Designing a nanobody against a Complex 1 LYR domain protein

An arginine on one of the target's helices stood out at this site, meeting three residues of the starting nanobody at once. The target was the Complex 1 LYR protein domain-containing protein from Auriculariopsis ampla. None of these binders was made or tested, and all structures and outcomes were computed.

Target sequence: MPPMSGLQREVSALYRRALRMAARKDPAKRADWSTFVRYTFRTRAESVGPRDVGAIEYLMRQGRKQLELYEEESVRNCSVTSEMRAWDDAQRRRSPKDPQR

Starting nanobody: QVQLVESGGGSAQPGGSLRLSCAVSGSISGLLYMGWFRQAPGKQRELVARIISDPDIKNYADSVKGRFTISRDNGWNTVYLQSNSLKPEDSAVYYCNVLRLRPNPDDEEDYWGQGTQVTVSS

Predicted complex (target, then binder):
């Protein structure tokens, strides 16, 4: 079992890898893939306590397996649900990183 | 447990079509994907098509792209494979497959049906 700082680095590395996967998709599909990645990481992170190493490791195993599949060249399209889109739109309105400022 | 029952196999002529169905029962908590694999005599089992869960993301083997379409009902109770423009090379036993990721990986995660034969005449 890695220490908490090592596990946090693994989560961050998986997130960056997922964003790179989304960026490599066709331009017309990148927005949907990016919404999917943001939604999935945020909601899964919110579903576990920060000290629950077992639950975090389970989610990491799921994420790695899913990302391996998404990285296949045959995986081109991502259908974002209305729930995911609404969540992502709401986050943009609340984000402190809003480029308007 | 998950139980899978395939149907819709049979014989077809080249260029013909078959629609395969997989009835799915049992718990699918932790679902990663549902899909179809096939195995011809003397060959290894190979992916045909699958739907990766949350959200639905479909992927196909190169050999069937443009000819086969995978789909499902809203509740993941049935998964379909519409197999068009069939070729003799598509002859195989087609298996429905479900992968669930469990908190304890020693629990059963990988489920297979009994298979349905597809035969495309040469």
């Amino acid at each position: 079992m890695p220490p908490m700082s090592g596990l946090q680095r693994e989560v961050s590395a998986l997130y960056r890898r997922a964003l790179r996967m989304a960026a490599r998709k066709d331009p017309a599909k990148r927005a949907d893939w990016s919404t999917f990645v943001r939604y999935t990481f945020r909601t899964r992170a919110e579903s576990v306590g920060p000290r629950d190493v077992g639950a975090i490791e389970y989610l990491m195993r799921q994420g790695r397996k899913q990302l391996e599949l998404y990285e296949e060249e045959s995986v081109r399209n991502c259908s974002v649900t209305s729930e995911m889109r609404a969540w992502d739109d709401a986050q943009r309105r609340r984000s402190p990183k809003d480029p308007q400022r | 447990q998950v139980q899978l029952v395939e149907s819709g196999g049979g014989s077809a002529q080249p260029g013909g079509s078959l629609r395969l169905s997989c009835a799915v029962s049992g718990s699918i908590s932790g679902l990663l994907y549902m899909g179809w694999f096939r195995q011809a005599p003397g060959k290894q089992r190979e992916l045909v098509a699958r739907i990766i869960s949350d959200p639905d993301i479909k992927n196909y083997a190169d050999s069937v792209k443009g000819r086969f379409t995978i789909s499902r009902d809203n509740g993941w109770n049935t998964v379909y494979l519409q197999s068009n423009s069939l070729k003799p090379e598509d002859s195989a036993v087609y298996y429905c497959n479900v992968l669930r990721l469990r908190p304890n990986p020693d629990d059963e995660e990988d489920y297979w049906g009994q298979g349905t034969q597809v035969t495309v005449s040469s």

Numbering runs sequentially along each chain, not by an antibody scheme. That arginine, target Arg61, lay with Tyr58, Gln62 and Lys65 against the binder's CDR3 loop. CDR1 touched target Gln66 and Leu69, while CDR2 covered a hydrophobic patch that included target Trp33, Phe36 and Tyr70 and reached the loop carrying Glu72 and Val75.

1. L101Y left the binder's predicted hold on the target about as it was in the starting design. In CDR3, Leu101 had rested against target Arg61, Gln62 and Lys65, with a backbone hydrogen bond to Tyr58. Tyrosine kept that packing, traded the Tyr58 bond for a packing contact and hydrogen-bonded to Arg61. However, Arg61 lost its bonds to binder Arg102 and Glu109, so gains and losses may have cancelled. Leucine stayed.

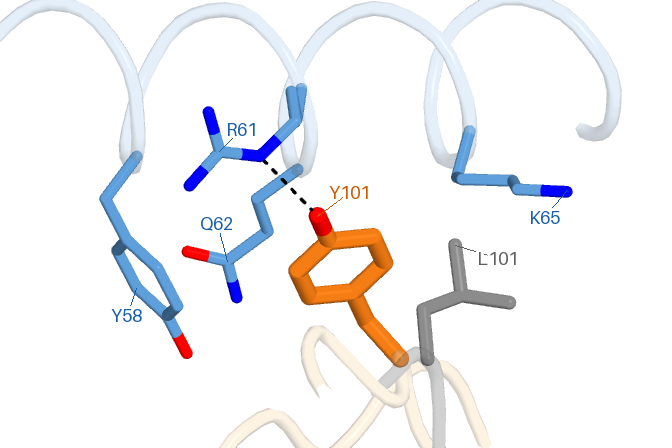
L101Y, with the old binder laid onto the new pose, the old side chain in gray, the new one in orange, and target Tyr58, Arg61, Gln62 and Lys65 in blue. In every panel, a dashed line is a polar contact in that particular model; the text goes by what most predictions agree on, which may be fewer bonds.

2. Next to the best design so far, R50P/L101I/P105M was predicted to bind far worse. Binder Arg50 in CDR2 had formed a salt bridge with target Glu72, while Pro105 in CDR3 only grazed Arg61. The candidate could not be placed reliably on the target. Proline cannot replace that salt bridge, and isoleucine may have disturbed the packing at position 101, but neither effect was isolated.

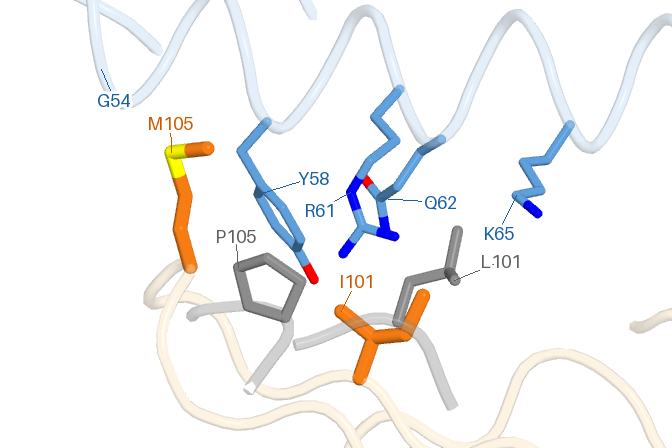
L101I and P105M, laid onto the earlier design's pose, with target Gly54, Tyr58, Arg61, Gln62 and Lys65.

3. Under S53G/N59I/R102Y, the modelled interaction was strongly disfavoured. In CDR2, Ser53 had brushed target Gln66 and Tyr70, and Asn59 had leaned on Val75. In CDR3, Arg102 had made a backbone hydrogen bond to target Arg61. No dependable pose emerged to show new contacts. Replacing the small, polar asparagine with a branched hydrocarbon was one possible cause.

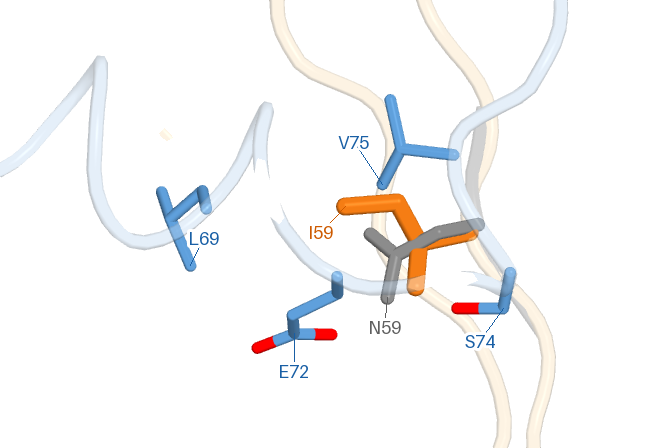
N59I, laid onto the earlier design's pose, with target Leu69, Glu72, Ser74 and Val75.

4. R50K/L101K/R102Q was expected to make the nanobody a much looser binder. The original residues had engaged target Glu72 and the helix around Arg61, but the positions of their replacements were uncertain. Lysine at binder position 101 would bring positive charge near target Arg61 and Lys65, so repulsion was plausible. At position 50, it kept arginine's charge but lacked its forked hydrogen-bonding tip.

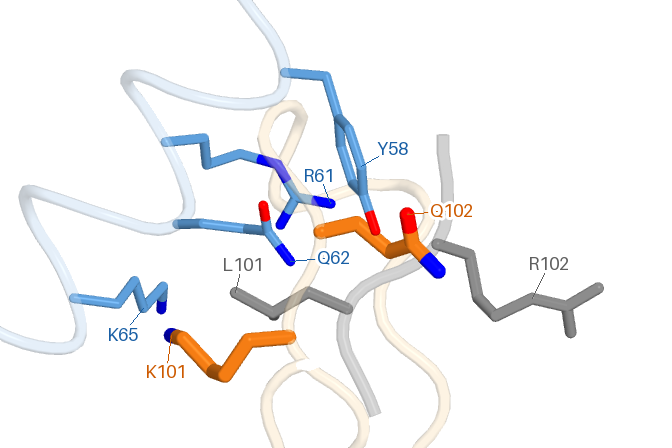
L101K and R102Q, laid onto the earlier design's pose, with target Tyr58, Arg61, Gln62 and Lys65.

5. As a result of N59R, predicted affinity was lost. Binder Asn59 had sat against target Val75, and the arginine candidate had no trustworthy placement. Because the change came alone, the loss could be assigned to this position. Arginine may have been too long for the space beside the target loop, despite the negative charge of nearby Glu72.

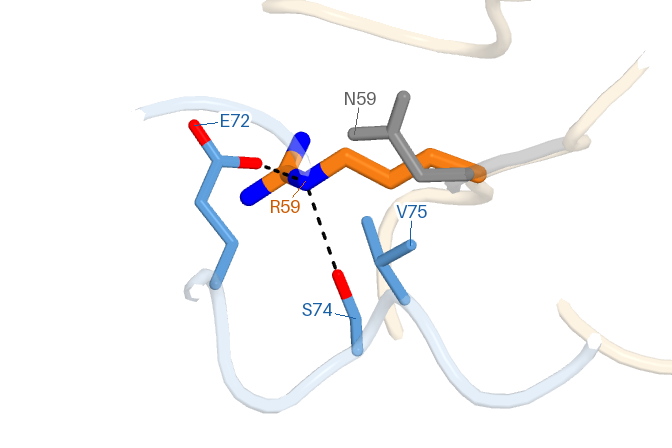
N59R, with target Glu72, Ser74 and Val75.

6. I57V left the computed hold on the target tighter, and this candidate became the best design so far. Ile57 in CDR2 had touched target Trp33, Tyr70 and Cys78, whereas valine, one carbon smaller, retained only Tyr70. Those contacts did not explain the gain, although a smaller hydrophobic side chain might have let the loop settle more comfortably.

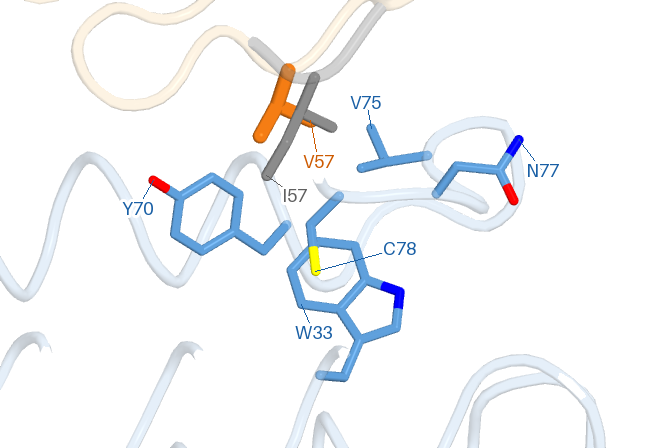
I57V, with target Trp33, Tyr70, Val75, Asn77 and Cys78.

7. Next to the best design so far, G30N/D54E/R102P was predicted to bind about equally well and was not kept. Binder Gly30 in CDR1 and Asp54 in CDR2 had hardly reached the target. Asn30 now hydrogen-bonded to target Tyr58, and the longer Glu54 reached Phe36, formed a salt bridge with Arg44 and made a backbone hydrogen bond to Tyr70. Binder Pro102 preserved the backbone bond to Arg61. The added contacts brought no clear benefit, perhaps because polar groups must shed water before pairing.

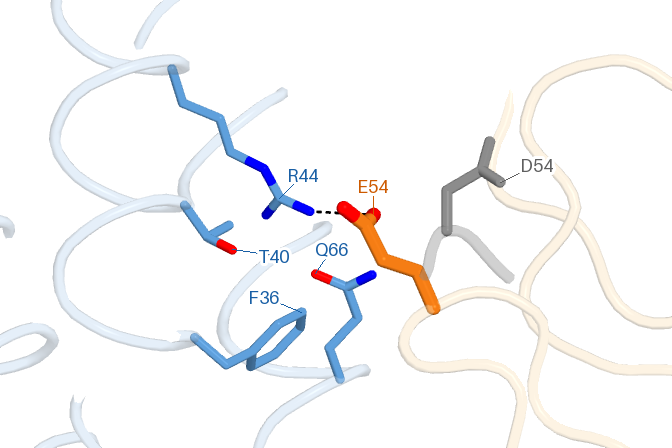
D54E, with target Phe36, Thr40, Arg44 and Gln66.

8. Under N59L, the predicted interaction was heavily disfavoured. In the best design so far, binder Asn59 hydrogen-bonded to target Ser74 as well as touching Val75. Leucine is similar in size, but its side chain cannot make that bond, and no convincing pose was found. Together with N59R, this suggested that the position needed both compactness and polarity.

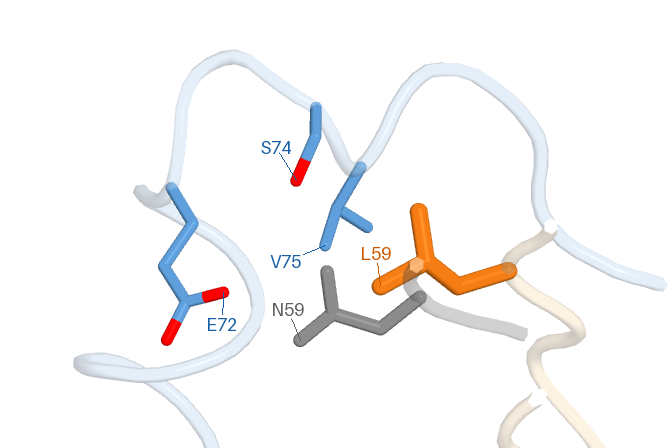
N59L, with target Glu72, Ser74 and Val75.

9. D54K/P55D/L101K made the nanobody a far looser binder in the prediction, with no well-defined placement. Binder Asp54 had lain near target Arg44, Pro55 against Phe36, and Leu101 against Gln62 and Lys65. Any of the changes could have hurt, since both lysines would approach positive target residues and the aspartate would put charge against a hydrophobic ring.

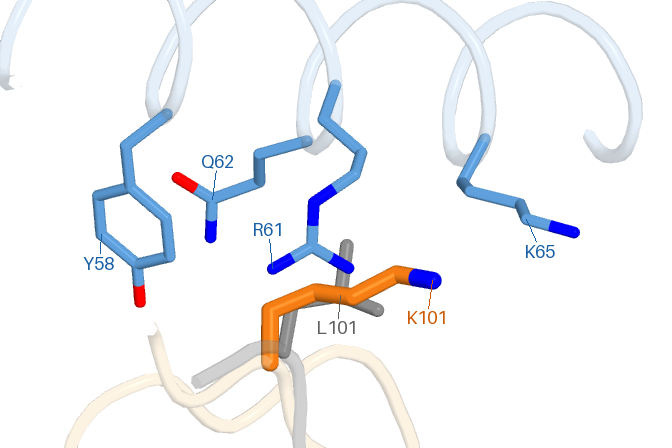
L101K, laid onto the earlier design's pose, with target Tyr58, Arg61, Gln62 and Lys65.

10. As a result of D54G/R102S/P105S, predicted affinity was gained, and all three changes were carried forward. Binder Gly54 and Ser105 made backbone hydrogen bonds to target Arg44 and Arg61, respectively, which their predecessors had only skimmed. Position 102 gave up its bond to Arg61, and binder Pro103 left Tyr58. In CDR2, Ser53 gained a hydrogen bond to target Gln66, Pro55 reached Thr40, and Val57 reached Trp33. Smaller or more flexible residues may have let both loops fit more closely, though no single change could be credited.

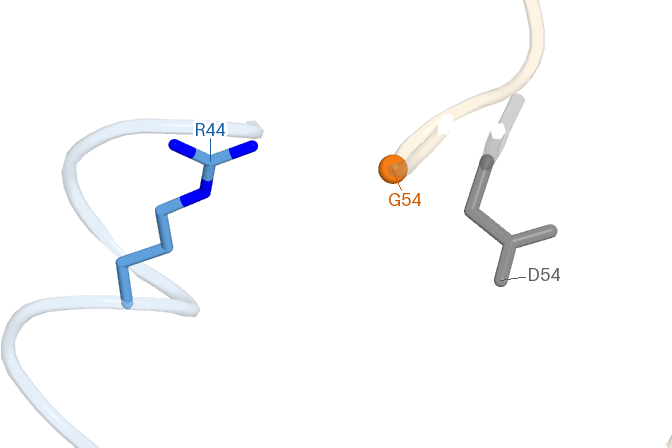
D54G, with target Arg44.

11. R50S/N59V/D106S left the modelled hold far looser than that of the best design so far. Binder Arg50 and Asp106 had formed salt bridges with target Glu72 and Arg61, respectively, and Asn59 had hydrogen-bonded to the Ser74 backbone. The new contacts could not be established, but removing both charges and the amide probably stripped polar anchors from CDR2 and CDR3 together.

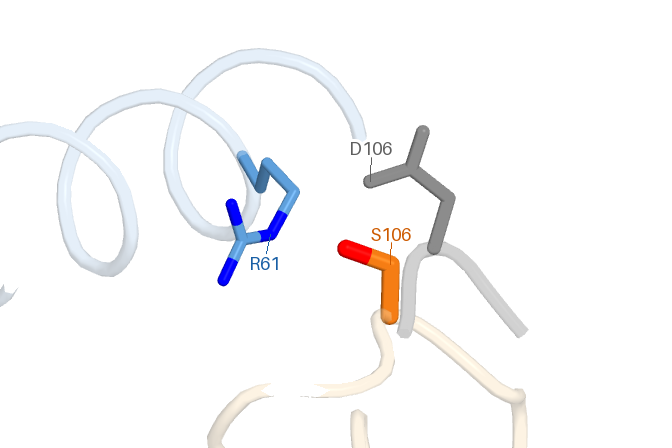
D106S, with target Arg61.

12. Next to the best design so far, L31I/I52A/P55I was computed to bind much worse. Leu31 in CDR1 had made a backbone hydrogen bond to target Gln62. In CDR2, Ile52 had nestled among target Leu69, Tyr70 and Val75, and Pro55 among Phe36, Tyr39, Thr40 and Met84. Alanine may have left a cavity, and losing proline may have reshaped the loop, but the pose was too uncertain to tell.

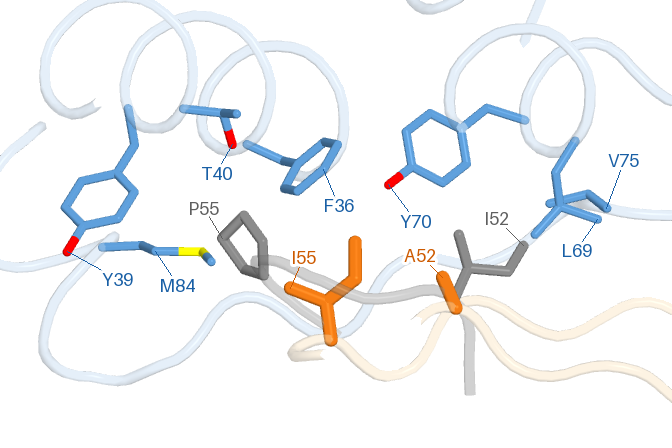
P55I and I52A, with target Phe36, Tyr39, Thr40, Leu69, Tyr70, Val75 and Met84.

13. Under L31F/P55W/D106G, the computed interaction was strongly disfavoured. Binder Phe31 kept the backbone bond to target Gln62. Trp55 stayed on target Phe36 and Thr40, hydrogen-bonding to the latter, and exchanged Tyr39 and Met84 for Phe41 and Tyr70. Binder Gly106 offered Arg61 only a backbone hydrogen bond in place of the salt bridge, and binder Gly54 lost its bond to Arg44. The missing charge, or displacement by the bulky tryptophan, might have outweighed the new packing.

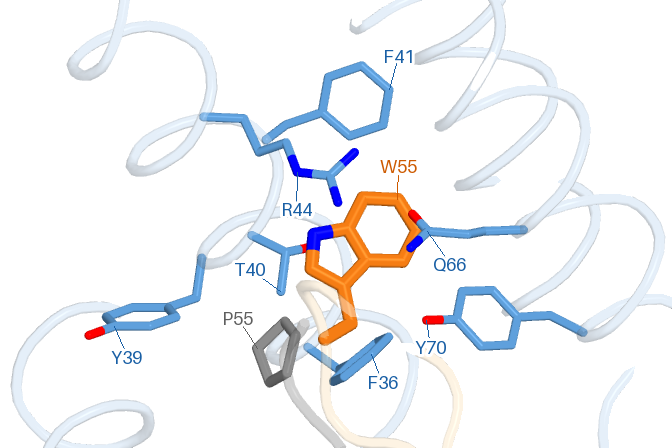
P55W, with target Phe36, Tyr39, Thr40, Phe41, Arg44, Gln66 and Tyr70.

14. G30D/L31I/V57Y was predicted to make the nanobody a looser binder. In CDR1, Asp30 gained a hydrogen bond to target Tyr58, while position 31 lost its bond to Gln62. Binder Val57 had touched target Trp33, Phe36, Tyr70 and Cys78, but tyrosine lay along the target loop instead, bonding to the backbones of Ser74 and Arg76. Binder Ser53 and Gly54 lost their bonds to Gln66 and Arg44, suggesting that the large ring shifted CDR2, although its effect was not isolated.

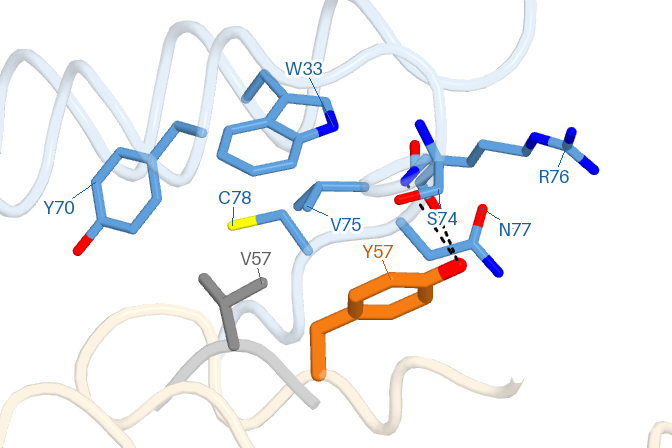
V57Y, with target Trp33, Tyr70 and the loop from Ser74 to Cys78.

15. As a result of D56P/K58L/D110N, computed affinity was gained, and this candidate became the best design so far. Binder positions 56 in CDR2 and 110 in CDR3 had no lasting target contact before or after, and position 58 still only brushed target Asn77. Binder Leu101 gained packing against target Lys65, while binder Gly54 lost its bond to Arg44. These contacts did not account for the improvement, though proline may have steadied CDR2.

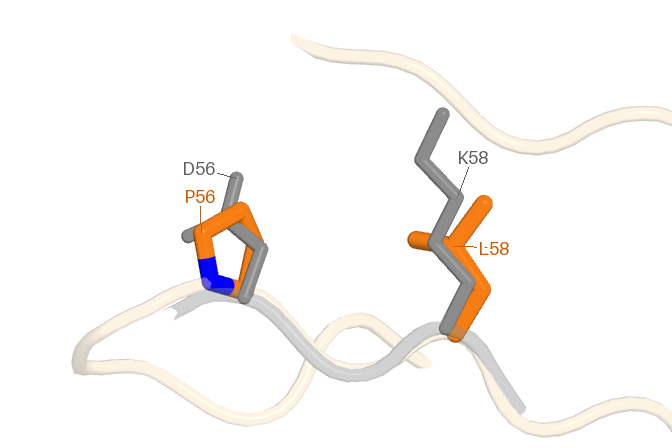
K58L and D56P, with no target residue near enough to be drawn.

16. N104Y left the predicted hold about as it was and was not adopted. Neither asparagine nor tyrosine at this CDR3 position engaged the target consistently, so the ring apparently had nothing to pack against. Backbone hydrogen bonds from binder Leu31 to target Gln62 and from binder Asp106 to target Lys65 disappeared without a clear cost.

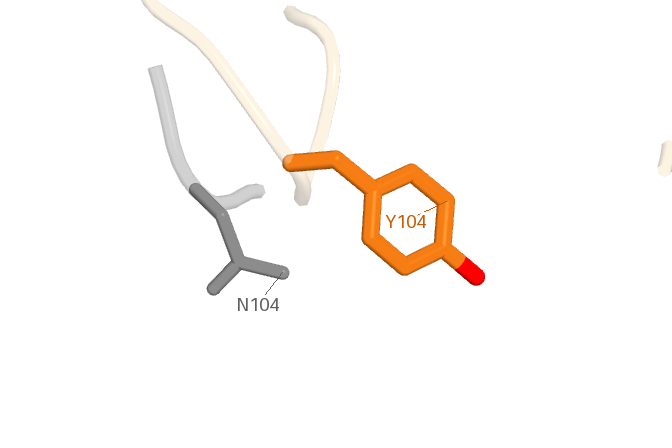
N104Y, with no target residue near enough to be drawn.

The best design overall was candidate 15, which carried D54G/D56P/I57V/K58L/R102S/P105S/D110N. It was predicted to bind far better than the starting nanobody, and its interface was modelled with confidence.

Final nanobody: QVQLVESGGGSAQPGGSLRLSCAVSGSISGLLYMGWFRQAPGKQRELVARIISGPPVLNYADSVKGRFTISRDNGWNTVYLQSNSLKPEDSAVYYCNVLRLSPNSDDEENYWGQGTQVTVSS

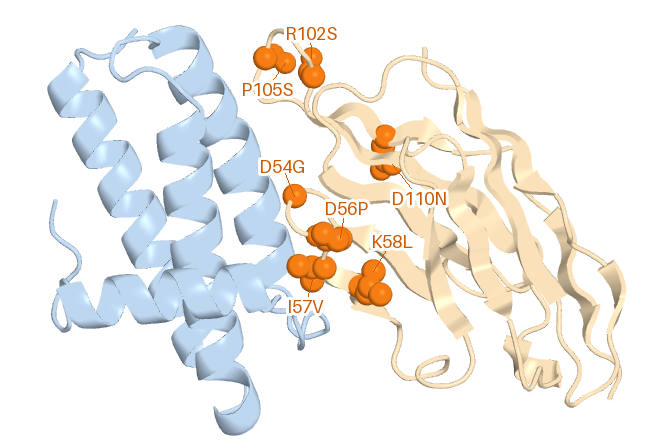
The whole final complex, with the target in pale blue, the binder in pale orange and the side chains that differ from the start as orange spheres.

The predictions favoured a binder with compact hydrophobic side chains in CDR2: Ile52 against target Leu69, Tyr70 and Val75, Pro55 against Phe36 and Thr40, and Val57 against Phe36 and Tyr70. Polar binder residues bordered them, with Arg50 pairing with target Glu72, Ser53 with Gln66, and Asn59 with Ser74. Single changes gave the clearest evidence for valine at binder position 57 and a small amide at 59. In CDR3, the favoured arrangement placed an uncharged residue at 101, leucine or equally tyrosine, against the target helix, with acidic Asp106 and Glu108 meeting target Arg61 and Lys65. Small residues at binder positions 54, 102 and 105 helped as a group, as did Pro56, Leu58 and Asn110.

The predictions argued most directly against arginine or leucine at binder position 59. Less certainly, because the changes came in combinations, they argued against large rings at 55 or 57, alanine at 52, lysine at 101, and removing the salt bridges made by Arg50 and Asp106.